The starting design is an antibody Fv that sits across a mostly helical face of its target, a Rap1a immunity protein domain-containing protein from an unclassified Sphingomonas. All structures and binding outcomes here are computed predictions, not measurements.

Target sequence: MSVGTFLTRADALKAQGIGAMLSPEFAALRDEAKAATRQLRAEDEARRAAGKRPIACVPEGSSVGIMKMLDGLNALSPAEKKQPLKDGYARVLAKRYPCG

Starting design: VH: EVKLHQSGAELVNPGASVKISCKAPGYTFKKYAMEWVKQRPGHGLEWIGEIKLYNGATNYNEKFKDKATFTADTSSNTAYMQLSSLTSDDSAVYYCAKGFIGYWGQGTTVTVSS VL: DIELTQSPSSMYASLGERVTITCKASQDIEGDLNWFQQKPGKSPKTLIYHAELLADGVPSRFSGSGSGQDYSLIISSLEFEDMGIYYCLQYNELPYTFGGGTKLELK

A model of the two together, with the target as the first chain:
Amino acid sequence: MSVGTFLTRADALKAQGIGAMLSPEFAALRDEAKAATRQLRAEDEARRAAGKRPIACVPEGSSVGIMKMLDGLNALSPAEKKQPLKDGYARVLAKRYPCG
Amino acid sequence: EVKLHQSGAELVNPGASVKISCKAPGYTFKKYAMEWVKQRPGHGLEWIGEIKLYNGATNYNEKFKDKATFTADTSSNTAYMQLSSLTSDDSAVYYCAKGFIGYWGQGTTVTVSS
Amino acid sequence: DIELTQSPSSMYASLGERVTITCKASQDIEGDLNWFQQKPGKSPKTLIYHAELLADGVPSRFSGSGSGQDYSLIISSLEFEDMGIYYCLQYNELPYTFGGGTKLELK
């Protein structure tokens, strides 16, 4: 799923208020966001084990809330919004938690 | 508005069983799951388990797997929880909930006489 | 099982005061957290869903924040009707679990 598609679907859910939680779409988007986050953590773990620079330097116990993540994703360029959701998450996290 | 209507209060003897009903609006009934929650004074809130209404699959909290049984009747948009082999520890208010416990029923008080 | 630790367990606050209640999870729950208010004799009422989103009809003085393991419910200016017990719930993984509650009383 692209960043752009994720944002469109997320906006539709937000418009439903708490009623979105009754929808299979809420569970689906929640799972996509979790998959993106878990993939990035696995990639950074592998980079650190190989002595490579991580994608982002998130302090232990820290993370980005959904509202700030959506804001960061919305601020990406049109070209960046065509990329997979994981890559959008990576860009937002790298900007918020730079390494060095 | 999503309103979950539960059956009325129960006073029961030790060792008996009780069946609590929870009716949901028809347009929401099959969506995702019905959750069940126990509340005892001074013990907070405990998740008992869930039934996925579109296929009947269940997930029980291990603590309650020998206590609670979930069923559903899609024709009446009603979910049920049966509690068996009742003891005084089962005296509580029981809630149904939907939408990742975003919507709550009004509660059903079960009192197990001593 | 994921443990949720609420702080404080009880508190007194004055009308108009800013109140903060916290919920700490034993592991990252990825924002899968709701906040509820319960008044005596009533069922819980959802205030905040998915950590940060205000439920329909809930006054805007309520807000939620947090991510990872650390979450907060904030009342920007306490009103008389806000007395009750507040709970957090995680739905990140089964079994779903609740915090122990925070009793909020007027000073």

Numbering runs sequentially along each chain rather than following an antibody scheme, and binder residues are marked VH or VL.

The target's hydrophobic patch of Ile18, Met21, Leu22 and Phe26 meets a group of aromatic rings, including VH Phe100, VH Tyr103 and VL Tyr49. Its basic Arg30, Lys34, Arg38 and Arg41 form salt bridges with VL Asp28, Glu30 and Asp32 in CDR-L1. A third target stretch, Ser63 to Met67, lies against CDR-L2 and the VL framework.

## Round 1: Two tyrosines

What happens with glycine in place of VH Tyr32 and glutamate in place of VL Tyr49?

Result: The variant underperforms badly in silico, and the starting design remains the baseline.

VH Tyr32 has no stable contact, but VL Tyr49 lies against target Gly17, Ile18 and Met21, hydrogen-bonding to the backbone of the first two. A carboxylate probably suits that nonpolar surface poorly, though the variant cannot be placed reliably enough to check.

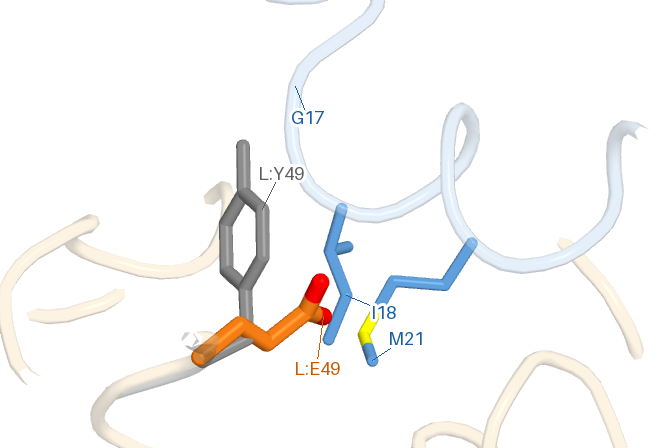
Glutamate in place of VL Tyr49, overlaid on the baseline pose by target Gly17, Ile18 and Met21, with the old side chain gray, the new one orange and target residues blue. In every panel, a dashed line is a polar contact in that particular model; only those that persist from model to model count as bonds in the text.

## Round 2: CDR-H3 and CDR-L2

How about leucine in place of VH Phe100 and tyrosine in place of VL Asp56?

Result: The predicted effect is strongly negative, so neither mutation is kept.

VH Leu100 holds on to target Phe26 but loses Met21. VL Tyr56 settles against target Gly17 and Ile18, while VL Tyr49 loses its packing and hydrogen bond with Ile18. The new contacts may come at the expense of better ones.

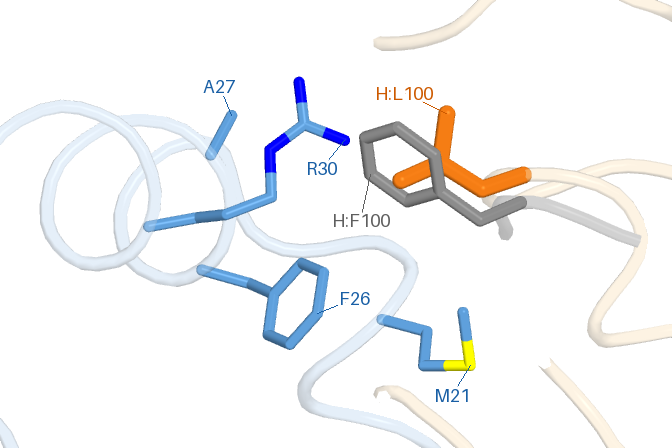
Leucine in place of VH Phe100, with target Met21, Phe26, Ala27 and Arg30.

## Round 3: Serine and histidine

What follows from serine in place of VH Tyr103 and histidine in place of VL Asp56?

Result: The pair is predicted to be very harmful and is dropped.

No dependable binding mode emerges. VL Asp56 only grazes the target, whereas VH Tyr103 covers target Ile18, Gly19 and Leu22 and hydrogen-bonds to the Gly19 backbone. Serine keeps a hydroxyl but probably lacks the reach for either job.

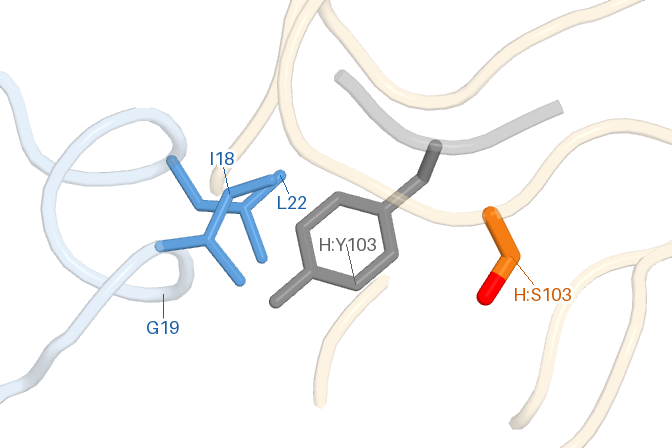
Serine in place of VH Tyr103, overlaid on the baseline pose by target Ile18, Gly19 and Leu22.

## Round 4: Neighbors in CDR-H3

How does the design fare with valine in place of VH Gly99 and tyrosine in place of VH Phe100?

Result: It underperforms by a wide margin in silico, and the baseline stands.

VH Gly99 skims target Met21 and Leu22, and VH Phe100 rests on Met21 and Phe26. Branched valine could restrict a loop shape that glycine allows, but the variant's placement is uncertain and the two effects cannot be separated.

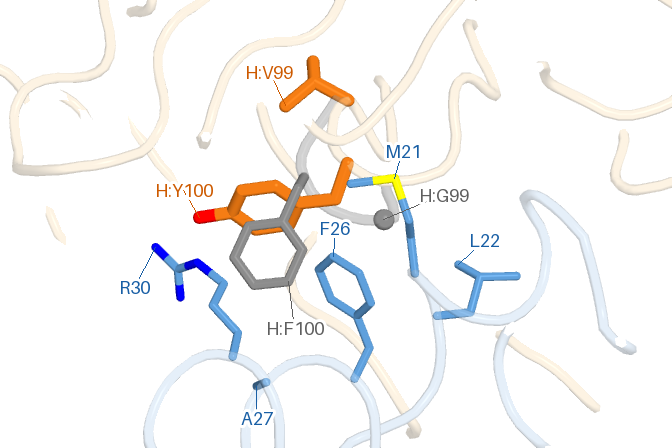
Valine in place of VH Gly99 and tyrosine in place of VH Phe100, overlaid on the baseline pose near target Met21, Leu22 and Phe26.

## Round 5: Arginine and leucine

And arginine in place of VH Gly99, with leucine in place of VH Phe100?

Result: The predicted effect is large and negative, so both are discarded.

VH Arg99 reaches target Leu22, and VH Ile101 now meets target Ile18, Met21 and Leu22. However, VH Leu100 has no lasting contact, and VH Tyr103 loses its hydrogen bond to target Gly19. The loop appears to rearrange at the cost of its aromatic anchors.

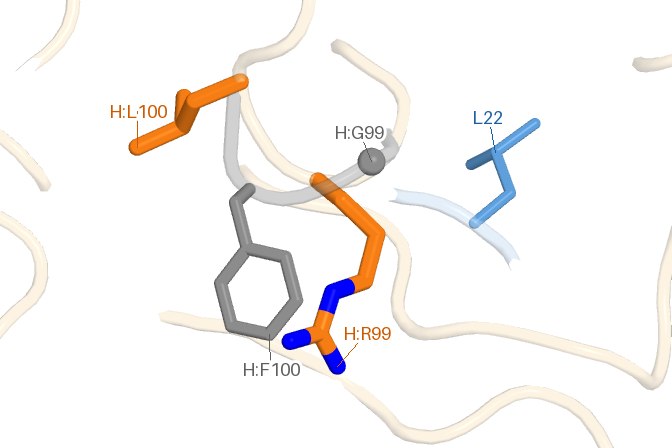
Arginine in place of VH Gly99 and leucine in place of VH Phe100 near target Leu22, with the old binder overlaid on the new pose.

## Round 6: CDR-H3 and CDR-L1

What comes of asparagine in place of VH Gly99 and leucine in place of VL Asp32?

Result: This combination is predicted to be severely harmful, leaving the baseline unchanged.

VL Asp32 forms salt bridges with target Arg30 and Lys34, which leucine cannot do. That loss is a plausible cause, as is replacing the flexible glycine, but there is no trustworthy complex to inspect.

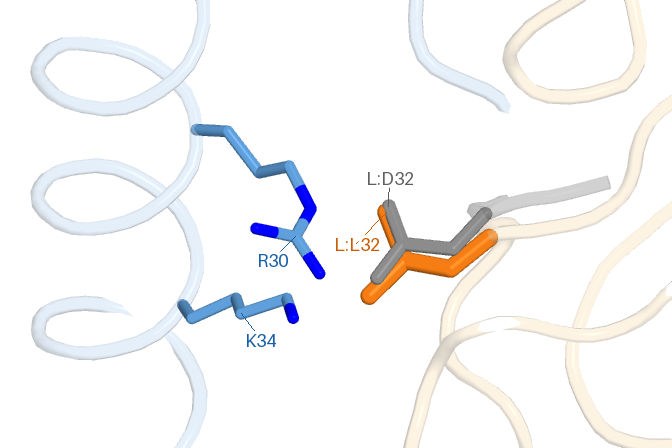
Leucine in place of VL Asp32, overlaid on the baseline pose by target Arg30 and Lys34.

## Round 7: Two nonpolar side chains

What about isoleucine in place of VH Tyr103 and methionine in place of VL Asn34?

Result: In silico, the variant greatly underperforms the baseline and is set aside.

Its position on the target is unresolved. Isoleucine lacks tyrosine's ring and hydroxyl, so hydrophobicity alone may not be enough beside target Gly19. VL Asn34 only brushes target Met21, and the longer methionine might crowd that spot.

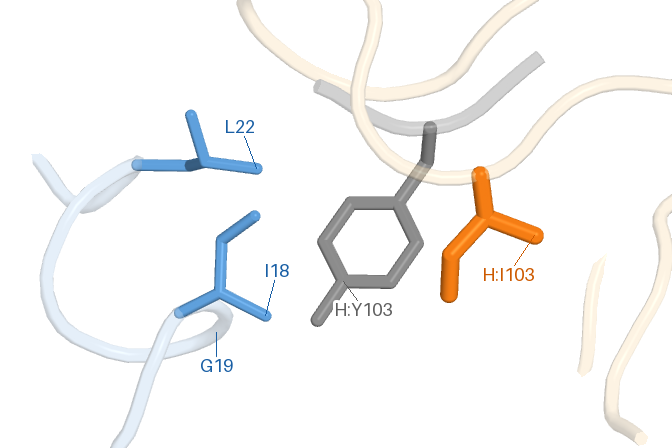
Isoleucine in place of VH Tyr103, with target Ile18, Gly19 and Leu22.

## Round 8: Two glycines

What happens with alanine in place of VH Gly102 and phenylalanine in place of VL Gly31?

Result: The pair is predicted to be helpful, and this design becomes the baseline.

Neither glycine offers much contact. VH Ala102 now sets its methyl against target Ile18 and Met21, while VL Phe31 lies along target Ser63, Val64 and Gly65. The added packing seems to outweigh losses such as the hydrogen bond from VL Gly68 to target Ser63, though either mutation could be responsible.

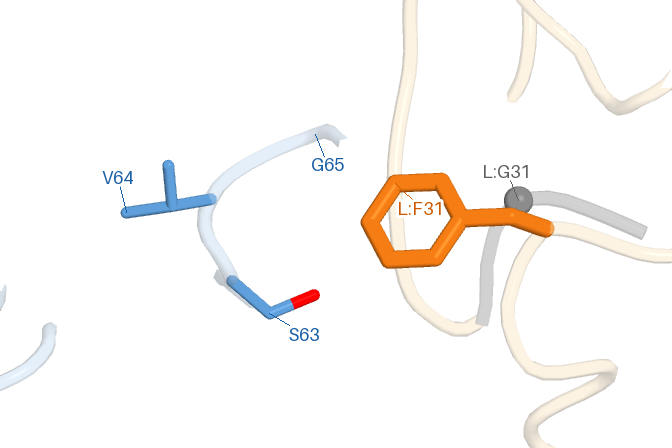
Phenylalanine in place of VL Gly31, with target Ser63, Val64 and Gly65.

## Round 9: A hydroxyl and a charge

How do tyrosine in place of VH Phe100 and aspartate in place of VL Asn92 fare?

Result: The variant outperforms the baseline in silico, and both mutations carry forward.

VL Asp92 turns a glancing contact with target Lys34 into a salt bridge, a plausible source of the gain, although VL Glu30 gives up its own bridge to that lysine. VH Tyr100 retains target Met21 and Phe26 but lets go of Ala27 and Arg30. Its acceptance here hints that valine is the problem in round 4.

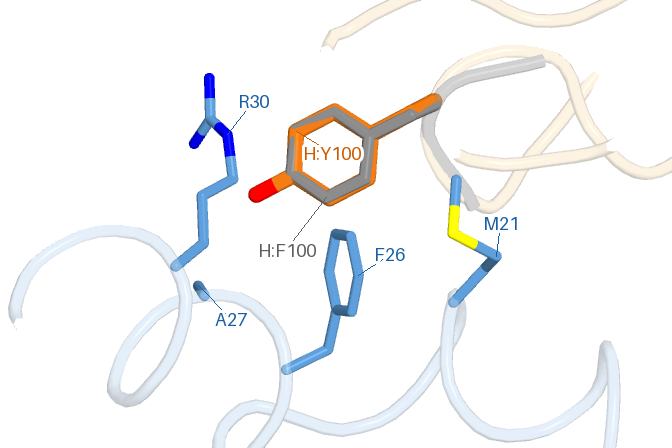
Tyrosine in place of VH Phe100, with target Met21, Phe26, Ala27 and Arg30.

## Round 10: Two VL positions

What is the effect of aspartate in place of VL Glu30 and arginine in place of VL Tyr49?

Result: The predicted effect is sharply negative, and neither is retained.

The variant finds no convincing orientation. As in round 1, a charged side chain replaces the ring against target Ile18 and Met21, a likely mismatch. The shorter aspartate may also struggle to reach target Arg38, the salt-bridge partner of VL Glu30.

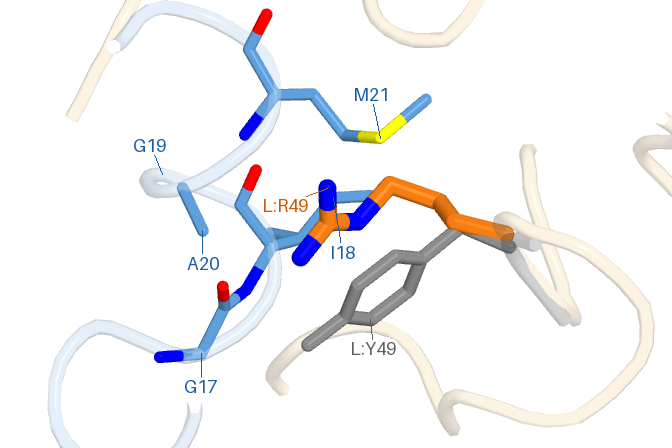
Arginine in place of VL Tyr49, overlaid on the baseline pose by target Gly17 through Met21.

## Round 11: One ring out, one ring in

What about serine in place of VH Tyr32 and phenylalanine in place of VL Leu53?

Result: Together they have a positive predicted effect and join the baseline.

VL Leu53 has only a faint contact with target Met67 by this stage, whereas phenylalanine reaches Lys14, Ile66 and Met67. VH position 32 trades target Pro24 for Leu22, which VH Thr28 now also touches. The new ring may fill a gap while the small serine lets CDR-H1 approach.

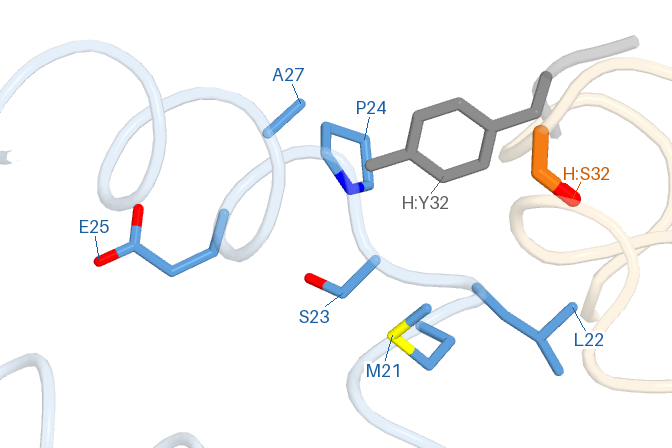
Serine in place of VH Tyr32, with target residues including Leu22 and Pro24.

## Round 12: Isoleucine and glutamate

What changes with isoleucine in place of VH Ser32 and glutamate in place of VL Asp92?

Result: The pair is predicted to be harmless but no real help, so the baseline stays.

VH Ile32 touches target Leu22 just as serine does, though VH Thr28 loses that contact. VL Glu92 bridges to target Arg38 as well as Lys34. The gain and loss may cancel, or both may be minor.

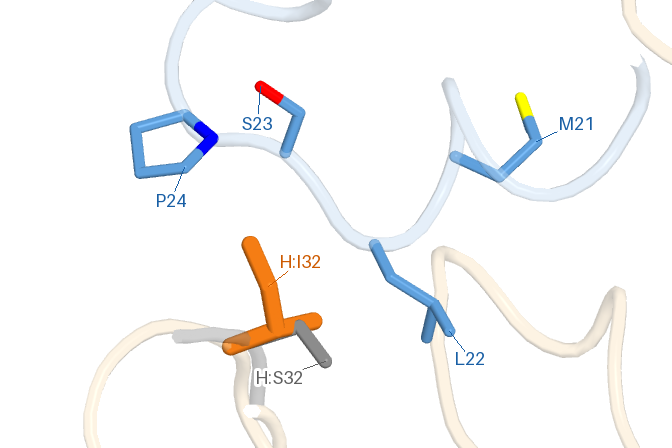
Isoleucine in place of VH Ser32, with target Met21 through Pro24.

## Round 13: Removing two charges

How does the design respond to leucine in place of VH Lys31 and asparagine in place of VL Asp56?

Result: It roughly matches the baseline in silico and is not adopted.

VH Leu31 firms up a marginal contact with target Pro24, and VL Asn56 skims target Gly17 and Ile18 much as aspartate does. Neither original charge appears essential.

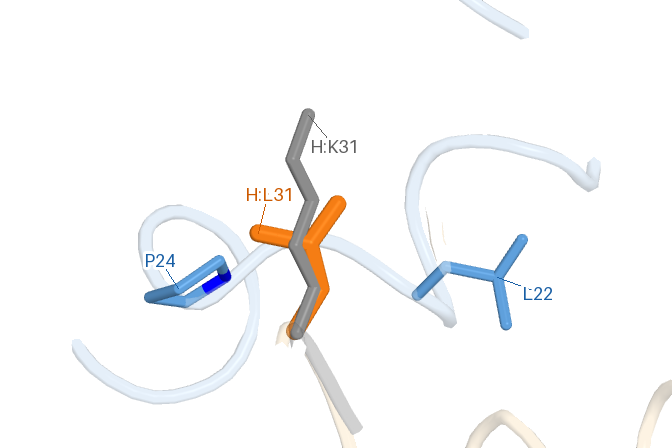
Leucine in place of VH Lys31, with target Leu22 and Pro24.

## Round 14: An acid and a base

What follows from glutamate in place of VH Tyr103 and lysine in place of VL Glu52?

Result: These mutations are predicted to be highly harmful, and both are dropped.

VL Glu52 hydrogen-bonds to the backbone of target Ile66 and Met67, presumably as an acceptor, a role lysine's side chain cannot fill. VH Glu103 would bring charge to where tyrosine covers target Ile18 and Leu22. Either could explain why no reliable complex is predicted.

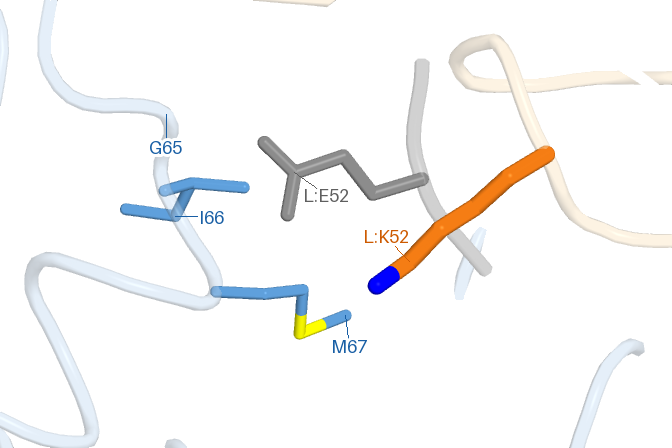
Lysine in place of VL Glu52, with target Gly65, Ile66 and Met67.

## Round 15: Tyrosine and lysine

What happens with tyrosine in place of VH Gly99 and lysine in place of VL Asp56?

Result: The variant underperforms heavily in silico, and the baseline holds.

VH Tyr99 gains target Ile18, Gly19 and Leu22, but VH Val2, Thr28 and Lys98 all lose Leu22. VL Lys56 makes no consistent contact. The bulky ring seems to displace its neighbors from the surface they share.

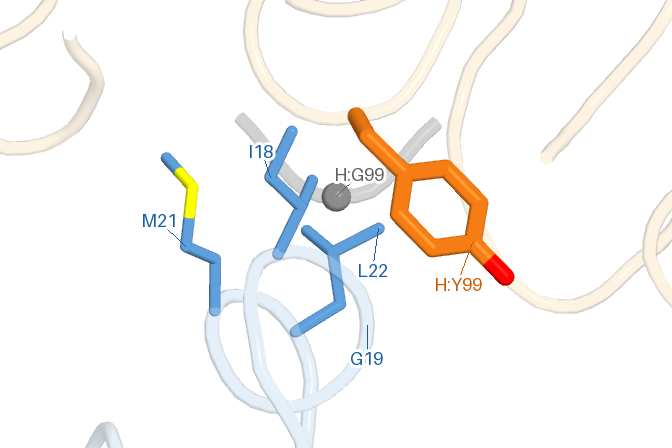
Tyrosine in place of VH Gly99, with target Ile18, Gly19, Met21 and Leu22.

## What this target wants

The best design comes from round 11 and far outperforms the start in silico, with a confidently modelled interface. Its mutations are VH Ser32, Tyr100 and Ala102, and VL Phe31, Phe53 and Asp92.

Final design: VH: EVKLHQSGAELVNPGASVKISCKAPGYTFKKSAMEWVKQRPGHGLEWIGEIKLYNGATNYNEKFKDKATFTADTSSNTAYMQLSSLTSDDSAVYYCAKGYIAYWGQGTTVTVSS VL: DIELTQSPSSMYASLGERVTITCKASQDIEFDLNWFQQKPGKSPKTLIYHAEFLADGVPSRFSGSGSGQDYSLIISSLEFEDMGIYYCLQYDELPYTFGGGTKLELK

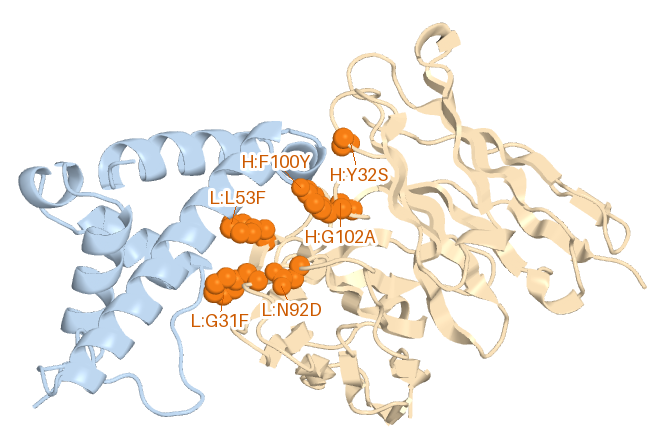
The whole final complex, with the target pale blue, the binder pale orange and side chains that differ from the start as orange spheres.

Because every round pairs two mutations, individual preferences are inferences. On the target's hydrophobic patch, the predictions favor tyrosines at VH 103 and VL 49, which combine packing with hydrogen bonds to the target backbone. Alongside them, they favor an aromatic ring at VH 100, alanine at VH 102 and glycine at VH 99.

Opposite the target's basic helix, they favor acids at VL 28, 30, 32 and 92, with aspartate or glutamate serving at 92. Along target Gly65 to Met67, they favor glutamate at VL 52 for backbone hydrogen bonds, supported by phenylalanines at VL 31 and 53.

The changes to avoid, by these predictions, are replacing either anchoring tyrosine, enlarging VH Gly99, putting leucine at VH 100, and removing the acid at VL 32 or 52. Extra bulk seems to pay where it reaches free target surface and leaves those anchors in place.